# Designing a minibinder for a Rhodobacterales aldolase

How can a small protein grip a surface where greasy phenylalanine rings lie among arginines, lysines, histidines and aspartates? The rings invite burial, while their polar neighbours need partners to replace any water they lose. That is the problem posed by this mostly helical site on 2,4-dihydroxyhept-2-ene-1,7-dioic acid aldolase from Rhodobacterales.

Target sequence: MTMTQTGTFRTPNASRYLQQLCKHFEHKIAVDYDDRKGKAALPSGEATLAASDEALTVTVSAEDDPGLERARFIVDDHLKRFAFREDCQGMDWRAD

Starting binder, 67 residues: PSEEEWDEFMEELGSSEEAMEAMAEYLEKNGIPLGGIPYDSGKFMKAVYNNRDKISIDEFREFYKNR

The predicted pose of the binder on its target:
């Protein structure tokens, strides 16, 4: 049973972060992206990314709660690396 | 180095787990305090940037190459 969860990070730089994340991930896993959308085959399952002028949105997937937790950590860890100037503390993950 | 050069370097650094590990080793070897460096990737990157006046990009790249 596939579970999903969506996180949001409000920023005017969403496209930059989407591309940085996807560029990093494509060294390790299958990724397809442009300046507005991305798909990455994370170990837990597929993640999708979307960039608007106001926010970065990421939906992660997994087969269980530990898998979702790992997926959230991977996304948050890398986003904080690239968005350090904005003091990013991770995404605002919705409970779904 | 220019602000643009530092922006490019920081992007390169954050894109590689090996590069981040090498930077931690480089800082320790050069006597830059790591004792309070956080275990969080974002805090690590900010700490590197805040110490940029003590870091030679060229020296680090040579260190990384010879690692």
């Amino acid at each position: 049973m596939t579970m999903t969860q969506t996180g949001t990070f409000r920023t005017p730089n969403a496209s930059r972060y989407l591309q940085q994340l996807c560029k990093h991930f494509e060294h390790k896993i299958a990724v397809d992206y442009d300046d507005r959308k991305g798909k990455a085959a994370l170990p837990s399952g597929e993640a999708t990314l979307a960039a608007s002028d106001e926010a970065l949105t990421v939906t992660v997937s997994a087969e269980d709660d530990p898998g979702l937790e790992r997926a959230r950590f991977i996304v948050d860890d890398h986003l904080k690396r690239f968005a350090f100037r904005e003091d990013c503390q991770g995404m605002d993950w919705r409970a779904d | 180095p220019s602000e643009e050069e530092w922006d490019e370097f920081m992007e390169e650094l954050g894109s590689s787990e090996e590069a981040m590990e090498a930077m931690a080793e480089y800082l320790e070897k050069n006597g830059i305090p790591l004792g309070g460096i956080p275990y969080d990737s974002g805090k690590f990157m900010k700490a590197v940037y805040n110490n940029r006046d003590k870091i030679s990009i060229d020296e680090f790249r040579e260190f990384y190459k010879n690692r």

All structures and binding effects here are predictions, not experimental measurements. Each mutant is made from, and compared with, the best binder so far, called the working design. Substitutions are always in the binder.

## 1. Met10 to Tyr

Met10, in helix 1, rests against the target's Phe84. Is tighter or looser binding predicted with tyrosine?

Result: Neither, really. Tyrosine keeps that contact and also reaches target Arg85, with no evident benefit. Met10 stays.

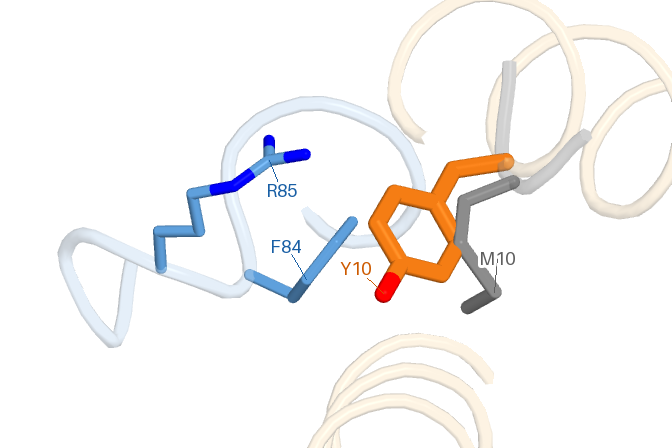
Met10 to Tyr beside Phe84 and Arg85, with the old side chain gray, the new one orange and target residues blue. Dashes in these pictures mark polar contacts in a single prediction; the discussion ignores those that don't recur across predictions.

## 2. Met45 to Lys

Met45, in helix 3, lies against the target's Arg81 and Phe84. Could lysine give a tighter predicted hold?

Result: No, a looser one. The mutant has no reliable modelled placement, so its contacts are unknown. A positive charge probably sits poorly between an arginine and an aromatic ring.

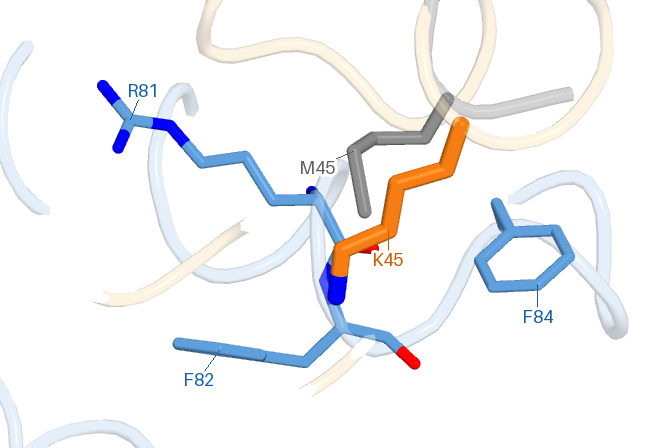
Met45 to Lys, overlaid on the earlier pose, with target Arg81, Phe82 and Phe84.

## 3. Ser15 to Gln

Ser15, in helix 1, hydrogen-bonds through its backbone to the target's His24. Should we expect the glutamine mutant to bind worse?

Result: No, it should bind better, and it becomes the working design. Gln15 keeps that bond, adds hydrogen bonds to the target backbone at Gln20 and His24, and packs against Lys23, His24 and Phe82. Its length seems to provide packing while delivering an amide to the backbone.

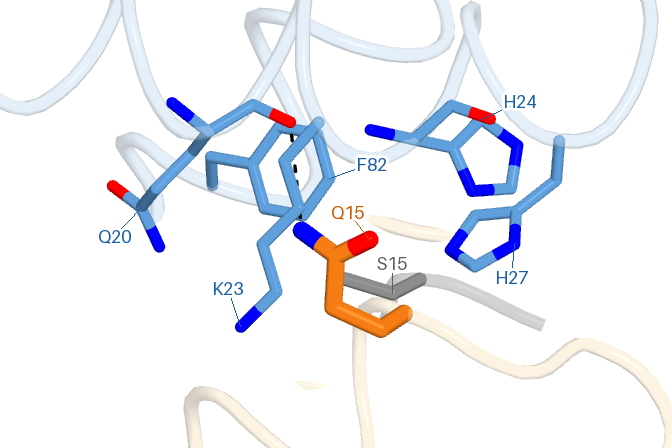
Ser15 to Gln among target Gln20, Lys23, His24 and Phe82.

## 4. Asp7 to Glu, Glu11 to Asp, Gln15 to Glu, Lys46 to Ile

On the target, Asp7 pairs with Arg85, Glu11 touches Gln20, Gln15 holds the His24 region, and Lys46 meets Phe84 and Asp87. Is predicted binding tighter or looser?

Result: Much looser. Glu7 keeps its salt bridge and Asp11 pairs with Arg16 and Arg85, but Glu15 loses the bonds to the target backbone and Ile46 loses the Asp87 bridge. These losses may dominate, though no substitution is isolated.

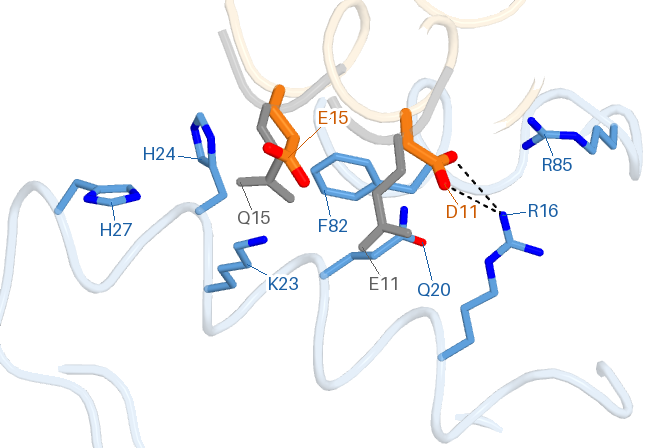
Gln15 to Glu and Glu11 to Asp, with target Arg16, Gln20, His24, Phe82 and Arg85.

## 5. Met10 to Phe, Glu11 to Arg, Glu17 to Gln, Asp40 to Tyr

Met10 and Glu11 touch the target's Phe84 and Gln20. Glu17, in helix 2, engages its His24, Lys28 and Arg81, and the loop residue Asp40 pairs with its Lys80. Could this set strengthen the modelled grip?

Result: No, it weakens it. Phe10 still meets Phe84, but Arg11 sits near the like-charged Arg16, Gln17 has no steady partner, and Tyr40 only grazes Arg81. Losing three acids against a basic surface is a plausible cause.

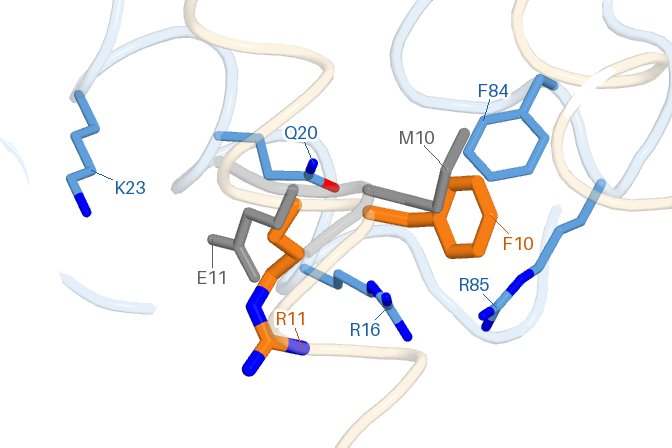
Glu11 to Arg and Met10 to Phe, with target Arg16, Gln20 and Phe84.

## 6. Met10 to Tyr, Glu11 to Ser, Met20 to Lys, Asp40 to Asn

The original residues contact the target's Phe84, Gln20, Arg81 and Lys80, respectively. Should this mutant be expected to bind worse?

Result: Yes, far worse, and no trustworthy pose emerges. Tyr10 is tolerated alone, so suspicion falls on removing two acids and putting lysine where helix 2 meets Arg81.

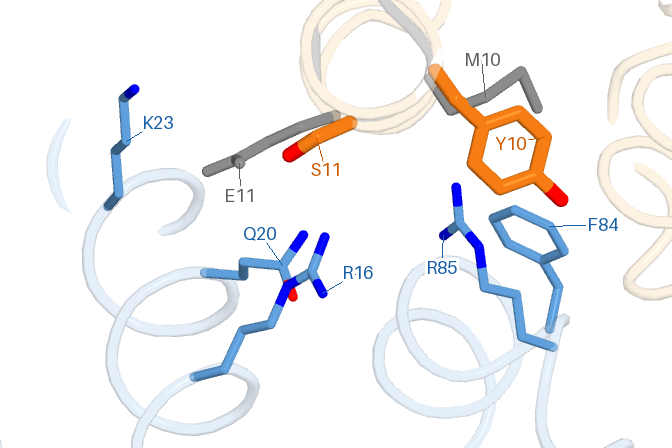
Glu11 to Ser and Met10 to Tyr, overlaid on the earlier pose, with target Arg16, Gln20 and Phe84.

## 7. Asp40 to Tyr

This time the salt bridge partner of the target's Lys80 changes alone. Does the model bind more tightly or more loosely?

Result: About the same. Tyr40 bonds through its backbone to target Arg81, while binder Gly14 and Ser41 lose hydrogen bonds. The Lys80 bridge appears dispensable.

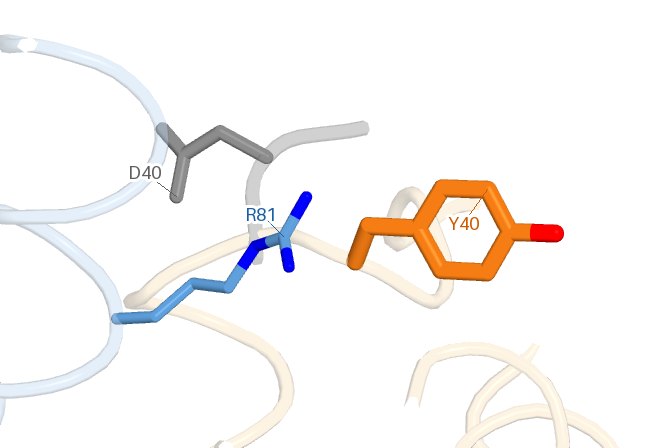
Asp40 to Tyr near target Arg81, with the old binder overlaid on the new pose.

## 8. Gln15 to Asp

Gln15 bonds to the target backbone and packs against Lys23, His24 and Phe82. Could aspartate improve the predicted hold?

Result: No, the hold loosens. Asp15 hydrogen-bonds to His24 but loses the packing and the bonds to the target backbone. It is shorter, and its carboxylate cannot donate a hydrogen bond.

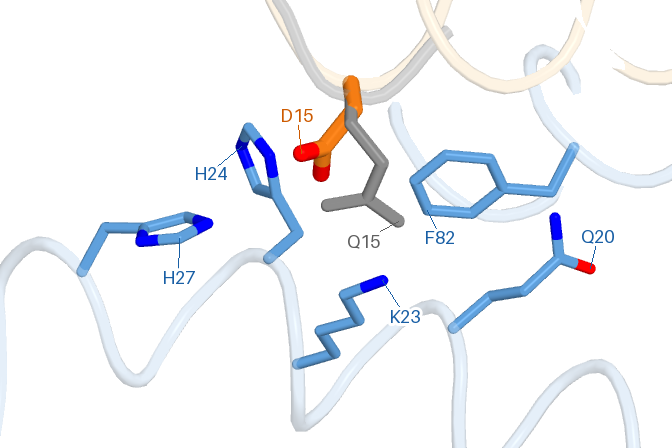
Gln15 to Asp, with target Gln20, Lys23, His24 and Phe82.

## 9. Gln15 to Ile

Isoleucine replaces the amide that reaches the target backbone at Gln20 and His24. Is worse binding expected?

Result: Yes, much worse. Ile15 retains only the Lys23 packing and its own backbone bond to His24. Hydrophobic bulk apparently cannot stand in for glutamine's reach and polar tip.

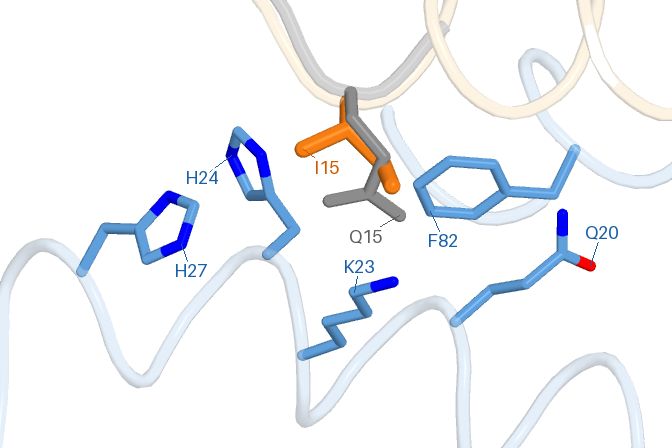
Gln15 to Ile, with target Gln20, Lys23, His24 and Phe82.

## 10. Glu17 to Lys

Glu17 forms salt bridges with the target's Lys28 and Arg81 and a hydrogen bond with His24. Tighter or looser in the prediction?

Result: Looser. Lys17 gives up all three and merely brushes Arg81, as one would expect of a cation facing other cations.

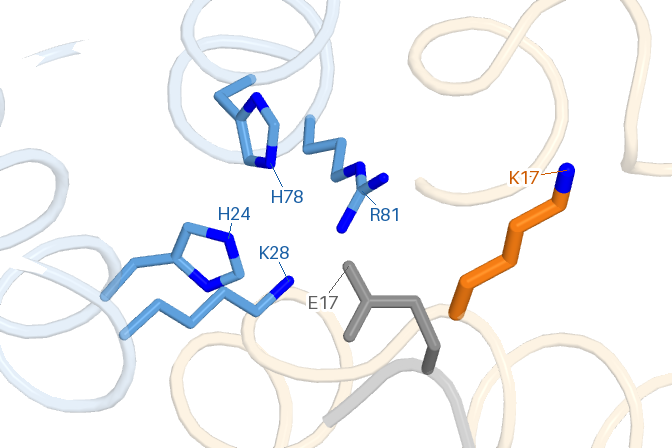
Glu17 to Lys, with target His24, Lys28 and Arg81.

## 11. Tyr49 to Phe

Tyr49, in helix 3, leans on the target's Phe84. Could removing its hydroxyl tighten the computed hold?

Result: No, the hold stays similar. Phe49 makes the same contact, suggesting that the hydroxyl adds little. Tyr49 stays.

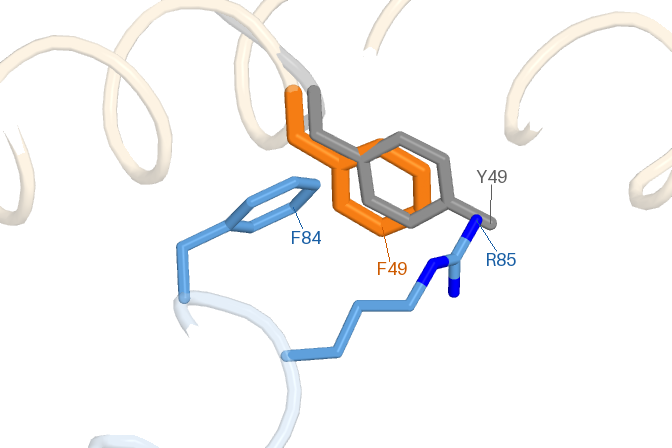
Tyr49 to Phe beside target Phe84 and Arg85.

## 12. Gln15 to Asn

Gln15 spans the target's Gln20, Lys23, His24 and Phe82. Should an amide one carbon shorter be predicted to bind worse?

Result: Yes, by a wide margin. Asn15 keeps only a hydrogen bond to His24, and binder Glu11 leaves Gln20. The amide seems useful only at the right length.

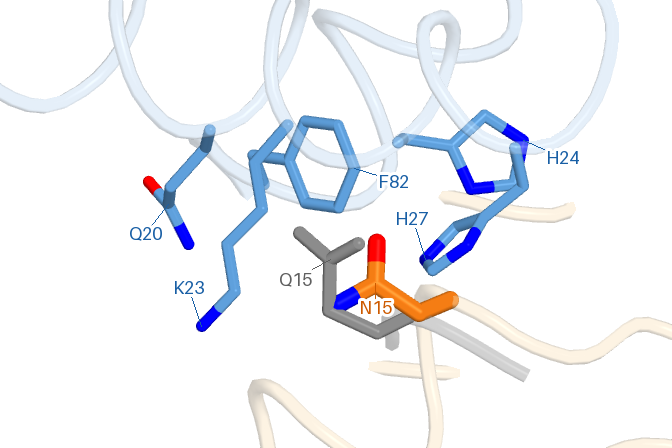
Gln15 to Asn, with target Gln20, Lys23, His24 and Phe82.

## 13. Glu11 to His

Glu11, in helix 1, packs against the target's Gln20. Does histidine tighten or loosen modelled binding?

Result: It loosens it greatly. His11 still touches Gln20, though binder Gln15 loses its Lys23 contact. The contacts hardly explain so large a drop; losing negative charge near target Arg16 may contribute.

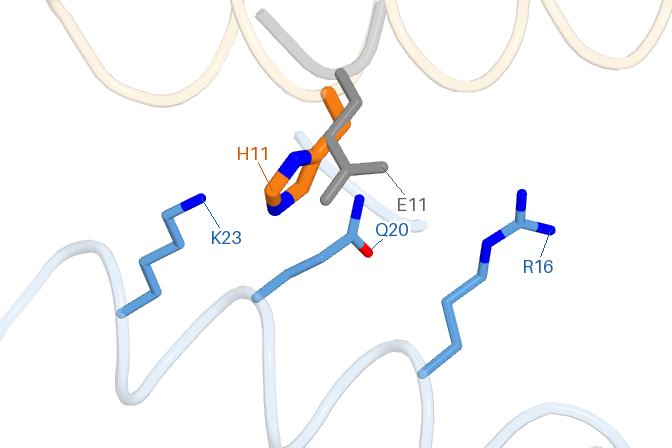
Glu11 to His, with target Arg16, Gln20 and Lys23.

## 14. Gln15 to Ala, Glu17 to Ser, Ser41 to Pro, Tyr64 to Leu

Gln15 and Glu17 both engage the target's His24 and nearby residues. Ser41, in helix 3, bonds to its Asp77 and Arg81, while Tyr64, in helix 4, has no steady target contact. Could these changes tighten the predicted grip?

Result: No, it is far looser. Ala15 and Ser17 scarcely reach the target, Pro41 trades its hydrogen bonds for packing on Lys80, and Leu64 still lacks a partner. Stripping several polar anchors at once is the likely cost.

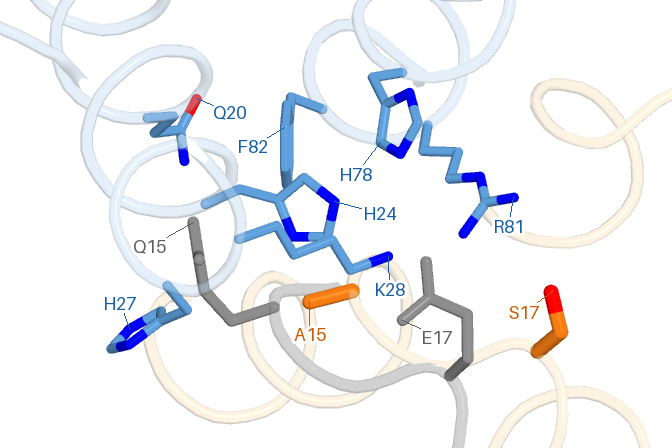
Gln15 to Ala and Glu17 to Ser, with target His24, Lys28, Arg81 and Phe82.

## 15. Glu11 to Asp, Gly14 to Met, Gly42 to Gln, Lys46 to His

In helix 1, Glu11 touches the target's Gln20 and Gly14 bonds through its backbone to Arg81. In helix 3, Gly42 skims the target's Lys80, Arg81 and Phe84, and Lys46 meets Phe84 and Asp87. Should we expect worse binding?

Result: No, it should bind far better, and all four substitutions enter the working design. Asp11 pairs with Arg16 and Arg85. Met14 keeps the backbone bond and packs against Arg81, Phe82 and Phe84. Gln42 bonds to the backbone of Lys80 and Cys88 and lies against Lys80, Phe84 and Asp87. His46 packs on Phe84 and hydrogen-bonds to its backbone and to Asp87.

Filling the space beside two glycines plausibly helps, outweighing the loss of binder Asp40's salt bridge and Ser41's bonds to target Asp77. No single substitution can take the credit, and Asp11 makes the same bridges in mutant 4, which fares poorly.

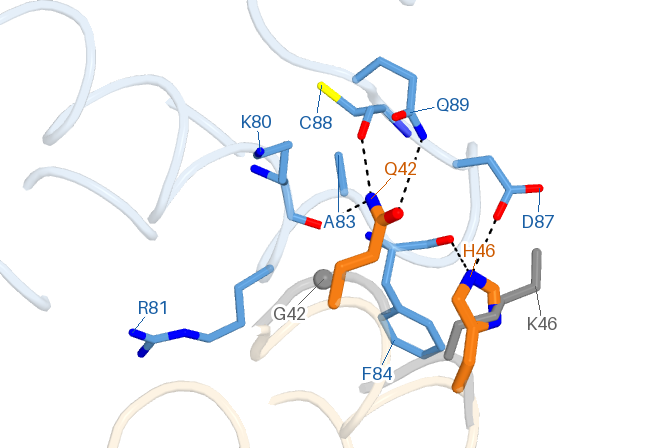
Gly42 to Gln and Lys46 to His, with target Lys80, Phe84, Asp87 and Cys88.

## 16. Gln15 to Ala

Gln15 still bonds to the target's Gln20 backbone and packs against Lys23, His24 and Phe82. Is predicted binding tighter or looser with alanine?

Result: Looser. Ala15 makes only slight contact with His24, and binder Glu17 and Ser41 each lose a hydrogen bond. Glutamine appears to matter even in the enlarged interface.

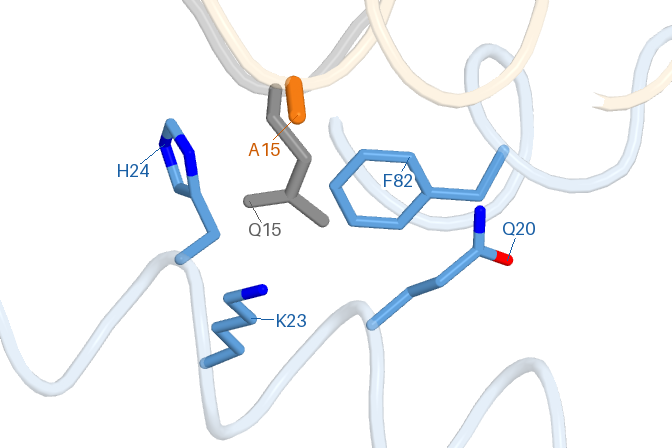
Gln15 to Ala, with target Gln20, Lys23, His24 and Phe82.

## What this target wants

The best design is mutant 15, which carries Asp11, Met14, Gln15, Gln42 and His46. It has a confidently modelled interface and is predicted to bind far better than the starting binder.

Final sequence: PSEEEWDEFMDELMQSEEAMEAMAEYLEKNGIPLGGIPYDSQKFMHAVYNNRDKISIDEFREFYKNR

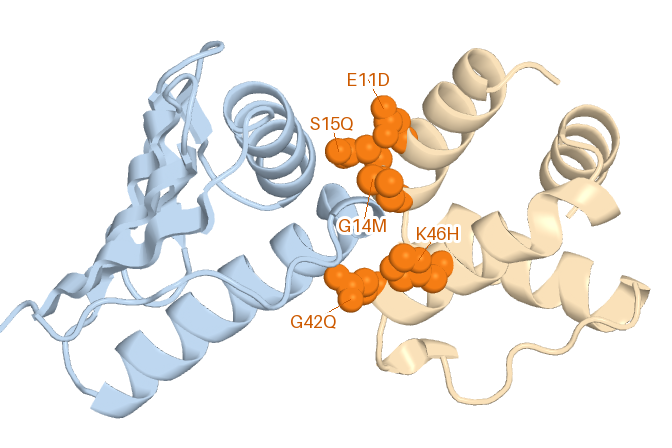
The final complex, with the target pale blue, the binder pale orange and side chains that differ from the start as orange spheres.

The predictions most clearly favor glutamine at binder position 15, long enough to pack by the target's His24 and Phe82 and able to bond to its backbone. Serine, aspartate, asparagine, isoleucine and alanine all do worse. They also favor acids facing the target's basic residues: Glu17 toward Lys28 and Arg81, and Asp7 and Asp11 toward Arg16 and Arg85.

Around the target's Arg81 and Phe84, the favored design packs methionines at positions 10, 14, 20 and 45, with Ser41, Gln42 and His46 supplying hydrogen bonds. Support for Asp11, Met14, Gln42 and His46 applies to them as a group. Tyrosine at 10 or 40 and phenylalanine at 49 are tolerated without gain. The predictions argue against lysine at 17 or 45, histidine at 11, and removing several acids from this positively charged interface at once.